# Reading an Antibody Interface with a Bacterial Receiver Domain

The target is a bacterial response regulator receiver domain-containing protein: MHILFVDDLPDTRDVFRLAFGIQGHQTSLASNGREAVEAVREAAFDAIIIDVEMPEMNGFDAVTHIRGLEHGIKVPIIMFTAYGDNEAQEKSTAAGADLLLHKPILPQELLLRIEQLST

The starting binder is an antibody Fv: VH: EVQLLESGGGLVQPGGSLRLSCAASGFTFSNYPMSWVRQAPGKGLEWVSSITIDEDGTYYADSVKGRFTISRDNSKNTLYLQMNSLRAEDTAVYYCARIAPLGGGGEYGLDVWGQGTTVTVSS VL: QAVLTQPASLSASPGASASLTCTLRSGISVGKYAIYWYQQKPGSPPQYLLRYASDSDKQQGSGVPSRFSGSKDASANAGILLISGLQSEDEADYYCMIDDKLDFVFGGGTKLTVL

Structure prediction before any mutation:
Amino acid sequence: MHILFVDDLPDTRDVFRLAFGIQGHQTSLASNGREAVEAVREAAFDAIIIDVEMPEMNGFDAVTHIRGLEHGIKVPIIMFTAYGDNEAQEKSTAAGADLLLHKPILPQELLLRIEQLST
Amino acid sequence: EVQLLESGGGLVQPGGSLRLSCAASGFTFSNYPMSWVRQAPGKGLEWVSSITIDEDGTYYADSVKGRFTISRDNSKNTLYLQMNSLRAEDTAVYYCARIAPLGGGGEYGLDVWGQGTTVTVSS
Amino acid sequence: QAVLTQPASLSASPGASASLTCTLRSGISVGKYAIYWYQQKPGSPPQYLLRYASDSDKQQGSGVPSRFSGSKDASANAGILLISGLQSEDEADYYCMIDDKLDFVFGGGTKLTVL
Repeated sequence: MHILFVDDLPDTRDVFRLAFGIQGHQTSLASNGREAVEAVREAAFDAIIIDVEMPEMNGFDAVTHIRGLEHGIKVPIIMFTAYGDNEAQEKSTAAGADLLLHKPILPQELLLRIEQLST
Repeated sequence: EVQLLESGGGLVQPGGSLRLSCAASGFTFSNYPMSWVRQAPGKGLEWVSSITIDEDGTYYADSVKGRFTISRDNSKNTLYLQMNSLRAEDTAVYYCARIAPLGGGGEYGLDVWGQGTTVTVSS
Repeated sequence: QAVLTQPASLSASPGASASLTCTLRSGISVGKYAIYWYQQKPGSPPQYLLRYASDSDKQQGSGVPSRFSGSKDASANAGILLISGLQSEDEADYYCMIDDKLDFVFGGGTKLTVL
């Protein structure tokens, strides 16, 4: 799969890119919501994984924007957050995400959830 | 609070052209795909065209393909429909509608509609 | 062959229930699509009512009364809009719709008369 992974923390991006690479997946990285939107404009991905709390454009706003793009219309989108309350779940659904997960989560678990959404 | 207002309808002869506009307010227009839906007098709803937020994704009903062009200006919060080579069967009320992801997994619906603008194609 | 077929009209008494059907063309399974429902009163634009894909995947439009509900009949290959406790203001045209990657397809509409 070609996965877009969006998180503002460089160490997190590096860890997940390496872990996905070991499993044979390609990973594109974005450090904020604006970069994520630009990446989806330019290429189609098999899945998008995006952090809720980011500078410039938060994850909910980014997902709303991505869902309006040609390459973003149908792609599986998983959001993840440290603060998964009922309000966050409602905002995630309203933005058009497929799933909201609570941190911490292992890369292998993310891949399993992506595969479940793709079937 | 969310509002869509169409304009530019009128009487036009067959073979003529007309440009419809839809002014949006009360929401972030640049985050939403948009659609045109028409309704001929006494008839049902017919989807005409849709556009993504980046304008590269344009979709048309077969009945209008090659004659109509959907476009948008995100800086003006305005959706457009350029209608060329008009025919009598294009006579309808034209509605502007907002596309929203009303379900997960890339499912979309038309959640906000304008009041419509009337296009009459008659000699 | 219309993609979505609705009966042209339906009548029901105040306080009763009305069951409006939206049948998909042979070769298109109702199980693959969420069914969207719209209400249109004379002189007004359509309004979104609800969508139904399954009991665990459905959504009510903002301000739409709970007496409006969706379901599917797989044996008839149809989506169903149920309106219970019919009121005079429910007299309207009702359209079903499906979405295929921003290509929307409407049914022909059903005129509901409450009398």

The site centres on target residues T64 to K74 and A95 to D98, a mix of helix and loop. Heavy-chain CDR-H2 lies against target L69 and E70, CDR-H3 reaches target R67, I73 and G96, and light-chain CDR-L3 meets target I73 and K74. Numbering is sequential along each chain, not by an antibody scheme. All structures and binding effects here are computed, not measured.

Each mutant is built on the parent, the best design so far, and only improvements carry forward.

## 1. Heavy-chain T52V and D56N

In CDR-H2, T52 rests against target L69 and E70, while D56 grazes target E70. Is the binder improved by T52V with D56N?

Result: It appears not; predicted binding worsens. The mutant cannot be placed reliably on the target, and neither edit can be blamed alone.

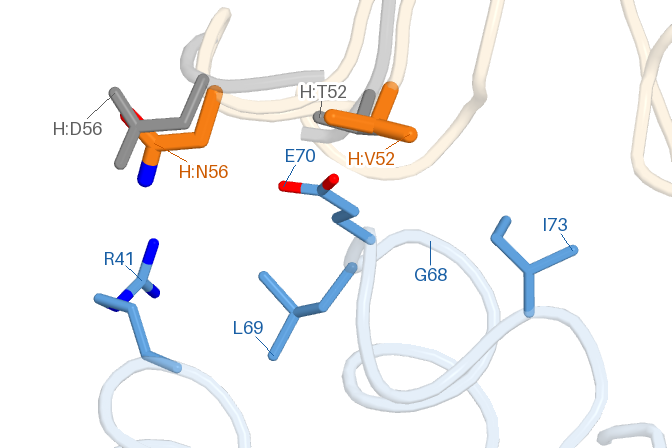
Heavy-chain T52V and D56N near target L69 and E70, with old side chains gray, new ones orange and target residues blue. Each close-up shows one of several predicted models, with close polar atoms joined by dashes; only those that persist from model to model count as bonds in the text.

## 2. Heavy-chain Y59G

Y59 in CDR-H2 brushes target E70 and I73. With Y59G, would the binder hold on more firmly?

Result: No, less firmly, by prediction. The bound arrangement is uncertain, but trading an aromatic ring for flexible glycine may loosen the loop.

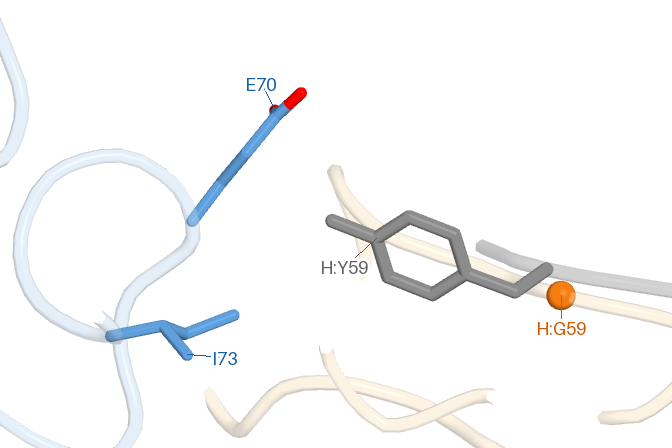
Heavy-chain Y59G beside target E70 and I73.

## 3. Heavy-chain P33Y

P33 in CDR-H1 sits against target G68. Does P33Y strengthen the hold?

Result: No, computed binding gets weaker. No dependable pose emerges; tyrosine may be too bulky for this close approach to the target helix.

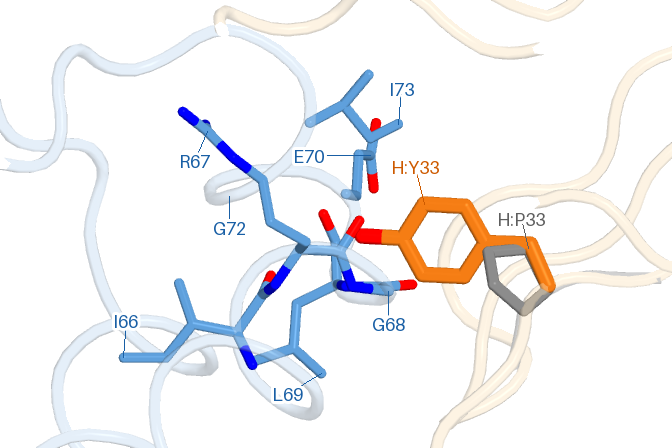
Heavy-chain P33Y laid onto the parent's pose, near target R67, G68 and L69.

## 4. Heavy-chain T52I

Return to heavy-chain T52 and its contacts with target L69 and E70. Should T52I count as a gain-of-binding edit?

Result: No, it is predicted to lose binding, and its placement is unclear. Both valine and isoleucine remove threonine's hydroxyl, so a small polar residue may suit this position.

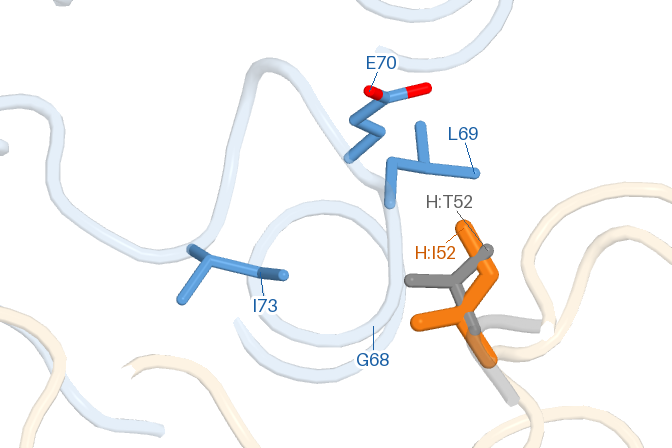
Heavy-chain T52I among target G68, L69, E70 and I73.

## 5. Light-chain D99E

D99 in CDR-L3 makes no lasting target contact. How does the D99E mutant bind compared with the parent?

Result: It is predicted to bind more tightly, and becomes the parent. Light-chain E99 forms a salt bridge with target K74, probably because an extra methylene brings the carboxylate within reach. Heavy-chain Y59 also settles against target I73.

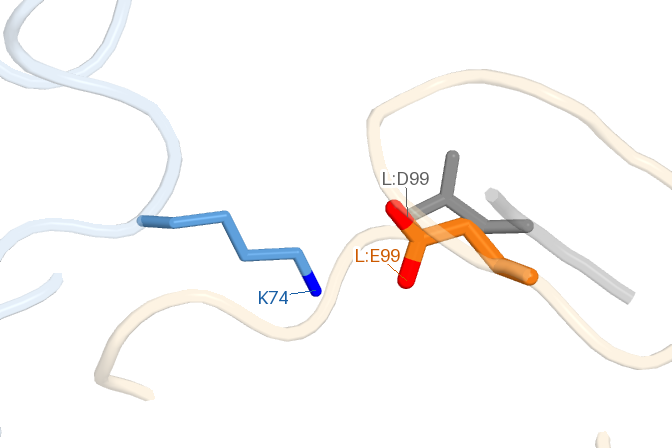
Light-chain D99E beside target K74.

## 6. Heavy-chain E107Q

E107 in CDR-H3 has no consistent partner on the target. Is the binder improved by E107Q?

Result: It appears not; predicted binding hardly changes. Glutamine finds no partner either, suggesting the charge matters little here. Heavy-chain G105 loses a backbone hydrogen bond to target R67 without evident cost.

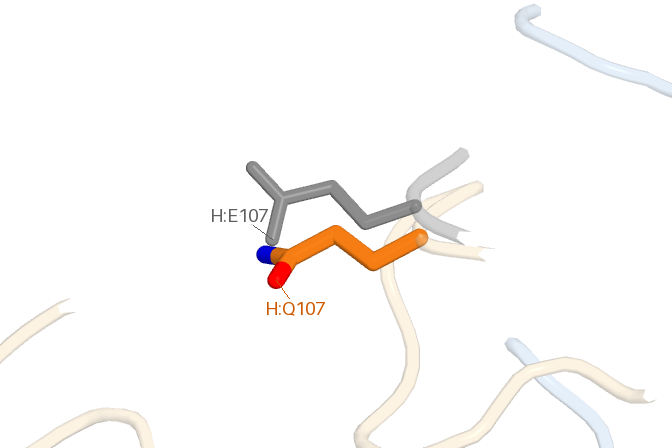
Heavy-chain E107Q, with no target residue near enough to draw.

## 7. Heavy-chain G105D and light-chain L102M

The backbone of G105 in CDR-H3 hydrogen-bonds to target R67 and the backbone of target G96 and A97. Light-chain L102 touches target I73. With G105D and L102M, would the hold be firmer?

Result: No, it is predicted to be far weaker, with no trustworthy bound structure. Aspartate might crowd the backbone pairing or repel target D98, but the methionine's share is unknown.

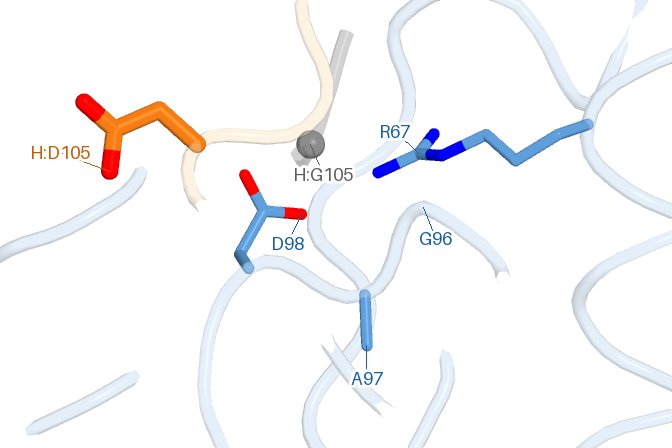
Heavy-chain G105D laid onto the parent's pose, near target R67, G96, A97 and D98.

## 8. Heavy-chain Y108H

Y108 in CDR-H3 leans on target I73 and hydrogen-bonds to the backbone of target R67 and I73. Does Y108H strengthen binding?

Result: No, modelled binding stays roughly where it was, and the parent stands. Histidine, also a polar aromatic, keeps the packing and the bond to target R67. Heavy-chain P101 gains contacts while heavy-chain T52 and Y59 lose some, perhaps an even trade.

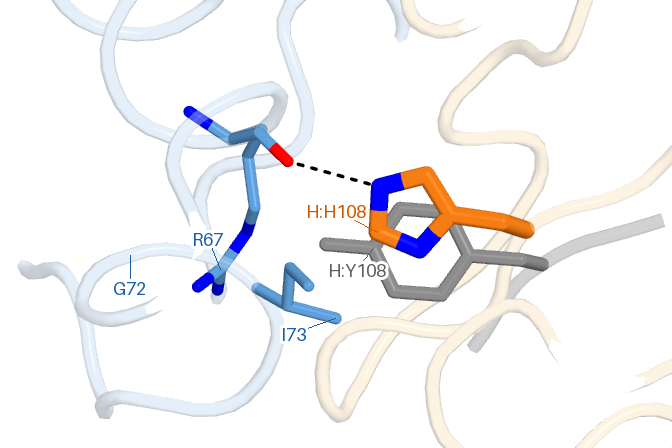
Heavy-chain Y108H near target R67, G72 and I73.

## 9. Heavy-chain P101I and Y108H

In CDR-H3, P101 touches target G96, and Y108 still engages target R67 and I73. Should P101I with Y108H be considered a gain-of-binding mutant?

Result: Yes, the predicted gain is large, and both edits carry forward. Isoleucine nestles against target T64, R67 and A95, and histidine against target R67 and I73. Heavy-chain G106 gains a backbone hydrogen bond with target G96, although heavy-chain N31 and G105 each lose a hydrogen bond. Since Y108H alone is neutral, isoleucine's broader nonpolar surface probably drives the gain, possibly with histidine's help.

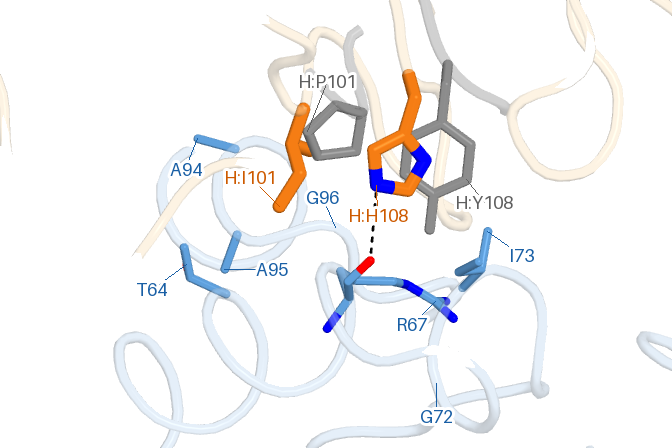
Heavy-chain P101I and Y108H near target T64, R67, I73, A95 and G96.

## 10. Heavy-chain D54E

D54 in CDR-H2 lies against target L69. How does the D54E mutant compare with the parent?

Result: It is computed to bind more tightly, and becomes the parent. Glutamate keeps that contact and adds a salt bridge with target R41 and a hydrogen bond to target H65, so longer reach again seems to help. Heavy-chain D56 also engages target L69 and E70, while heavy-chain I101 loses touch with target T64.

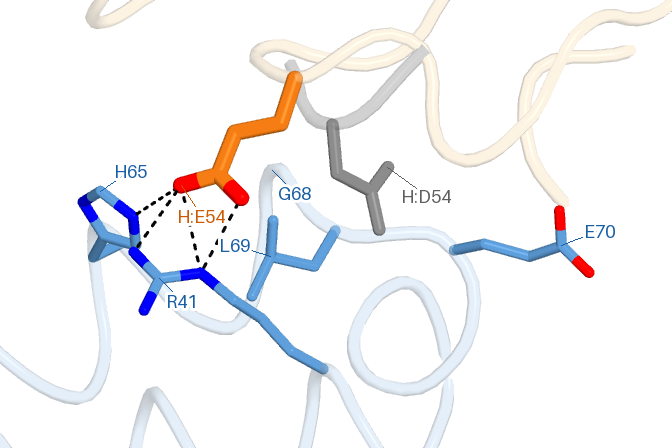
Heavy-chain D54E near target R41, H65 and L69.

## 11. Heavy-chain G106K and light-chain K101R

Heavy-chain G106 hydrogen-bonds through its backbone to target K74 and G96, and light-chain K101 lies along target I73 and K74. Is the binder improved by G106K with K101R?

Result: It appears not; predicted binding worsens. The new lysine forms a salt bridge with target D98 but approaches positively charged target R67, and backbone bonds to target G96 and A97 disappear. The arginine bonds to target E70's backbone but leaves target I73. Repulsion and lost backbone pairing may outweigh the gains, though neither edit is isolated.

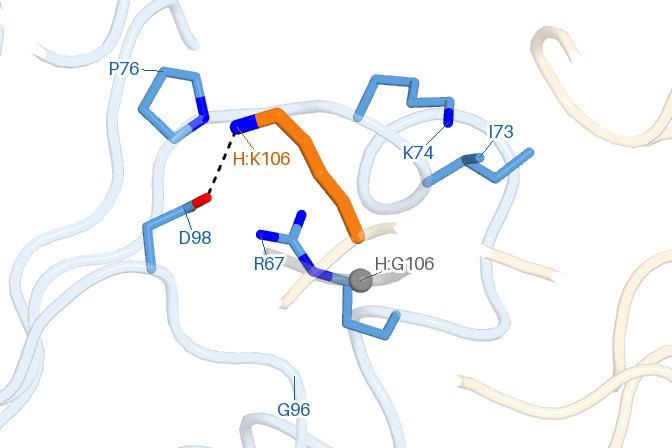
Heavy-chain G106K near target R67, K74, G96 and D98.

## 12. Heavy-chain G57V and E107V

G57 in CDR-H2 makes a backbone hydrogen bond to target E70, and heavy-chain E107 now grazes target K74. With G57V and E107V, would the binder hold on more firmly?

Result: No, the modelled hold is weaker. Heavy-chain V57 touches target E70 without the hydrogen bond, and heavy-chain V107 finds no stable contact. Heavy-chain T52, E54 and D56 each lose a contact, hinting at a disturbed CDR-H2, though either edit could be responsible.

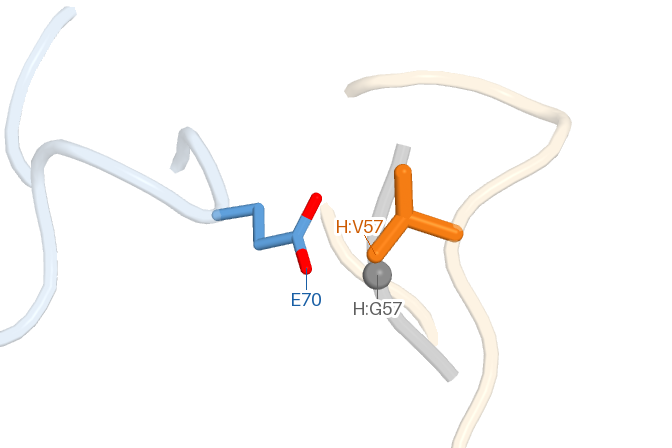
Heavy-chain G57V beside target E70.

## 13. Heavy-chain A100T

A100 in CDR-H3 has no persistent target contact. Does A100T strengthen the hold?

Result: No, predicted binding stays about level, and the edit is dropped. Threonine does not engage the target either, which probably explains why.

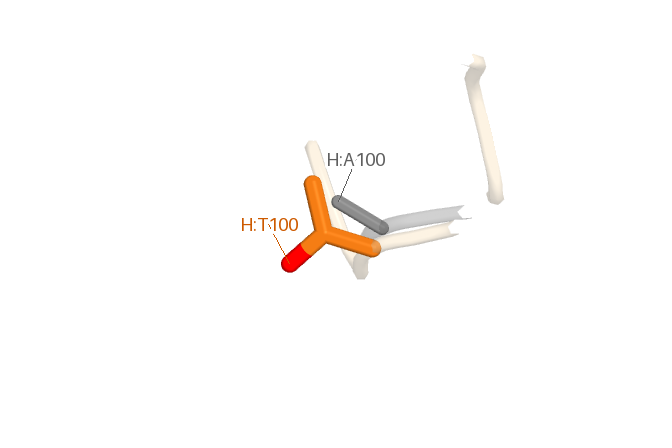
Heavy-chain A100T, with no target residue within drawing range.

## 14. Heavy-chain E107Q and light-chain A53S

Heavy-chain E107 only skims target K74, and A53 in CDR-L2 has no regular target contact. Should E107Q with A53S count as a gain-of-binding mutant?

Result: Yes, it gains predicted binding, and both edits are kept. Neither position gains a contact, although heavy-chain I101 meets target T64 again. The contacts do not clearly explain the gain, and the neutral result for E107Q comes from a different parent, so neither edit earns sole credit.

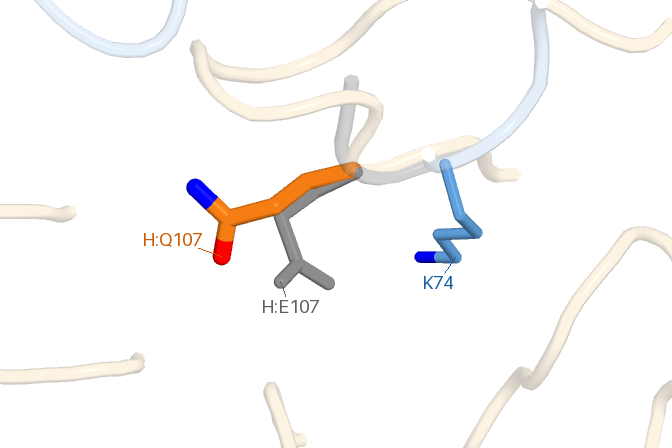
Heavy-chain E107Q near target K74.

## What this target wants

Mutant 14 is the best design, predicted to bind far better than the start. It carries heavy-chain D54E, P101I, E107Q and Y108H, with light-chain A53S and D99E.

Its sequence: VH: EVQLLESGGGLVQPGGSLRLSCAASGFTFSNYPMSWVRQAPGKGLEWVSSITIEEDGTYYADSVKGRFTISRDNSKNTLYLQMNSLRAEDTAVYYCARIAILGGGGQHGLDVWGQGTTVTVSS VL: QAVLTQPASLSASPGASASLTCTLRSGISVGKYAIYWYQQKPGSPPQYLLRYSSDSDKQQGSGVPSRFSGSKDASANAGILLISGLQSEDEADYYCMIEDKLDFVFGGGTKLTVL

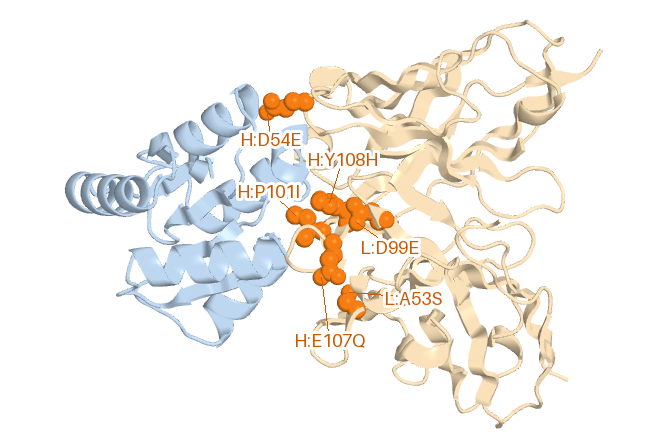
The final complex, with the target pale blue, the binder pale orange and side chains that differ from the start as orange spheres.

The predictions favor long acidic side chains at heavy-chain 54 and light-chain 99, reaching target R41 and K74 respectively. They favor a branched hydrophobe at heavy-chain 101, against target T64, R67 and A95, and a hydrogen-bonding aromatic at heavy-chain 108. Heavy-chain I53 covers target H65, G68 and L69, while heavy-chain Y59 and light-chain K101 and L102 gather around target I73.

They disfavor tyrosine at heavy-chain 33, a nonpolar replacement for heavy-chain T52, and glycine in place of heavy-chain Y59. More tentatively, since the evidence comes from paired edits, they favor keeping glycine at heavy-chain 57, 105 and 106, where a side chain may disrupt backbone hydrogen bonds to the target.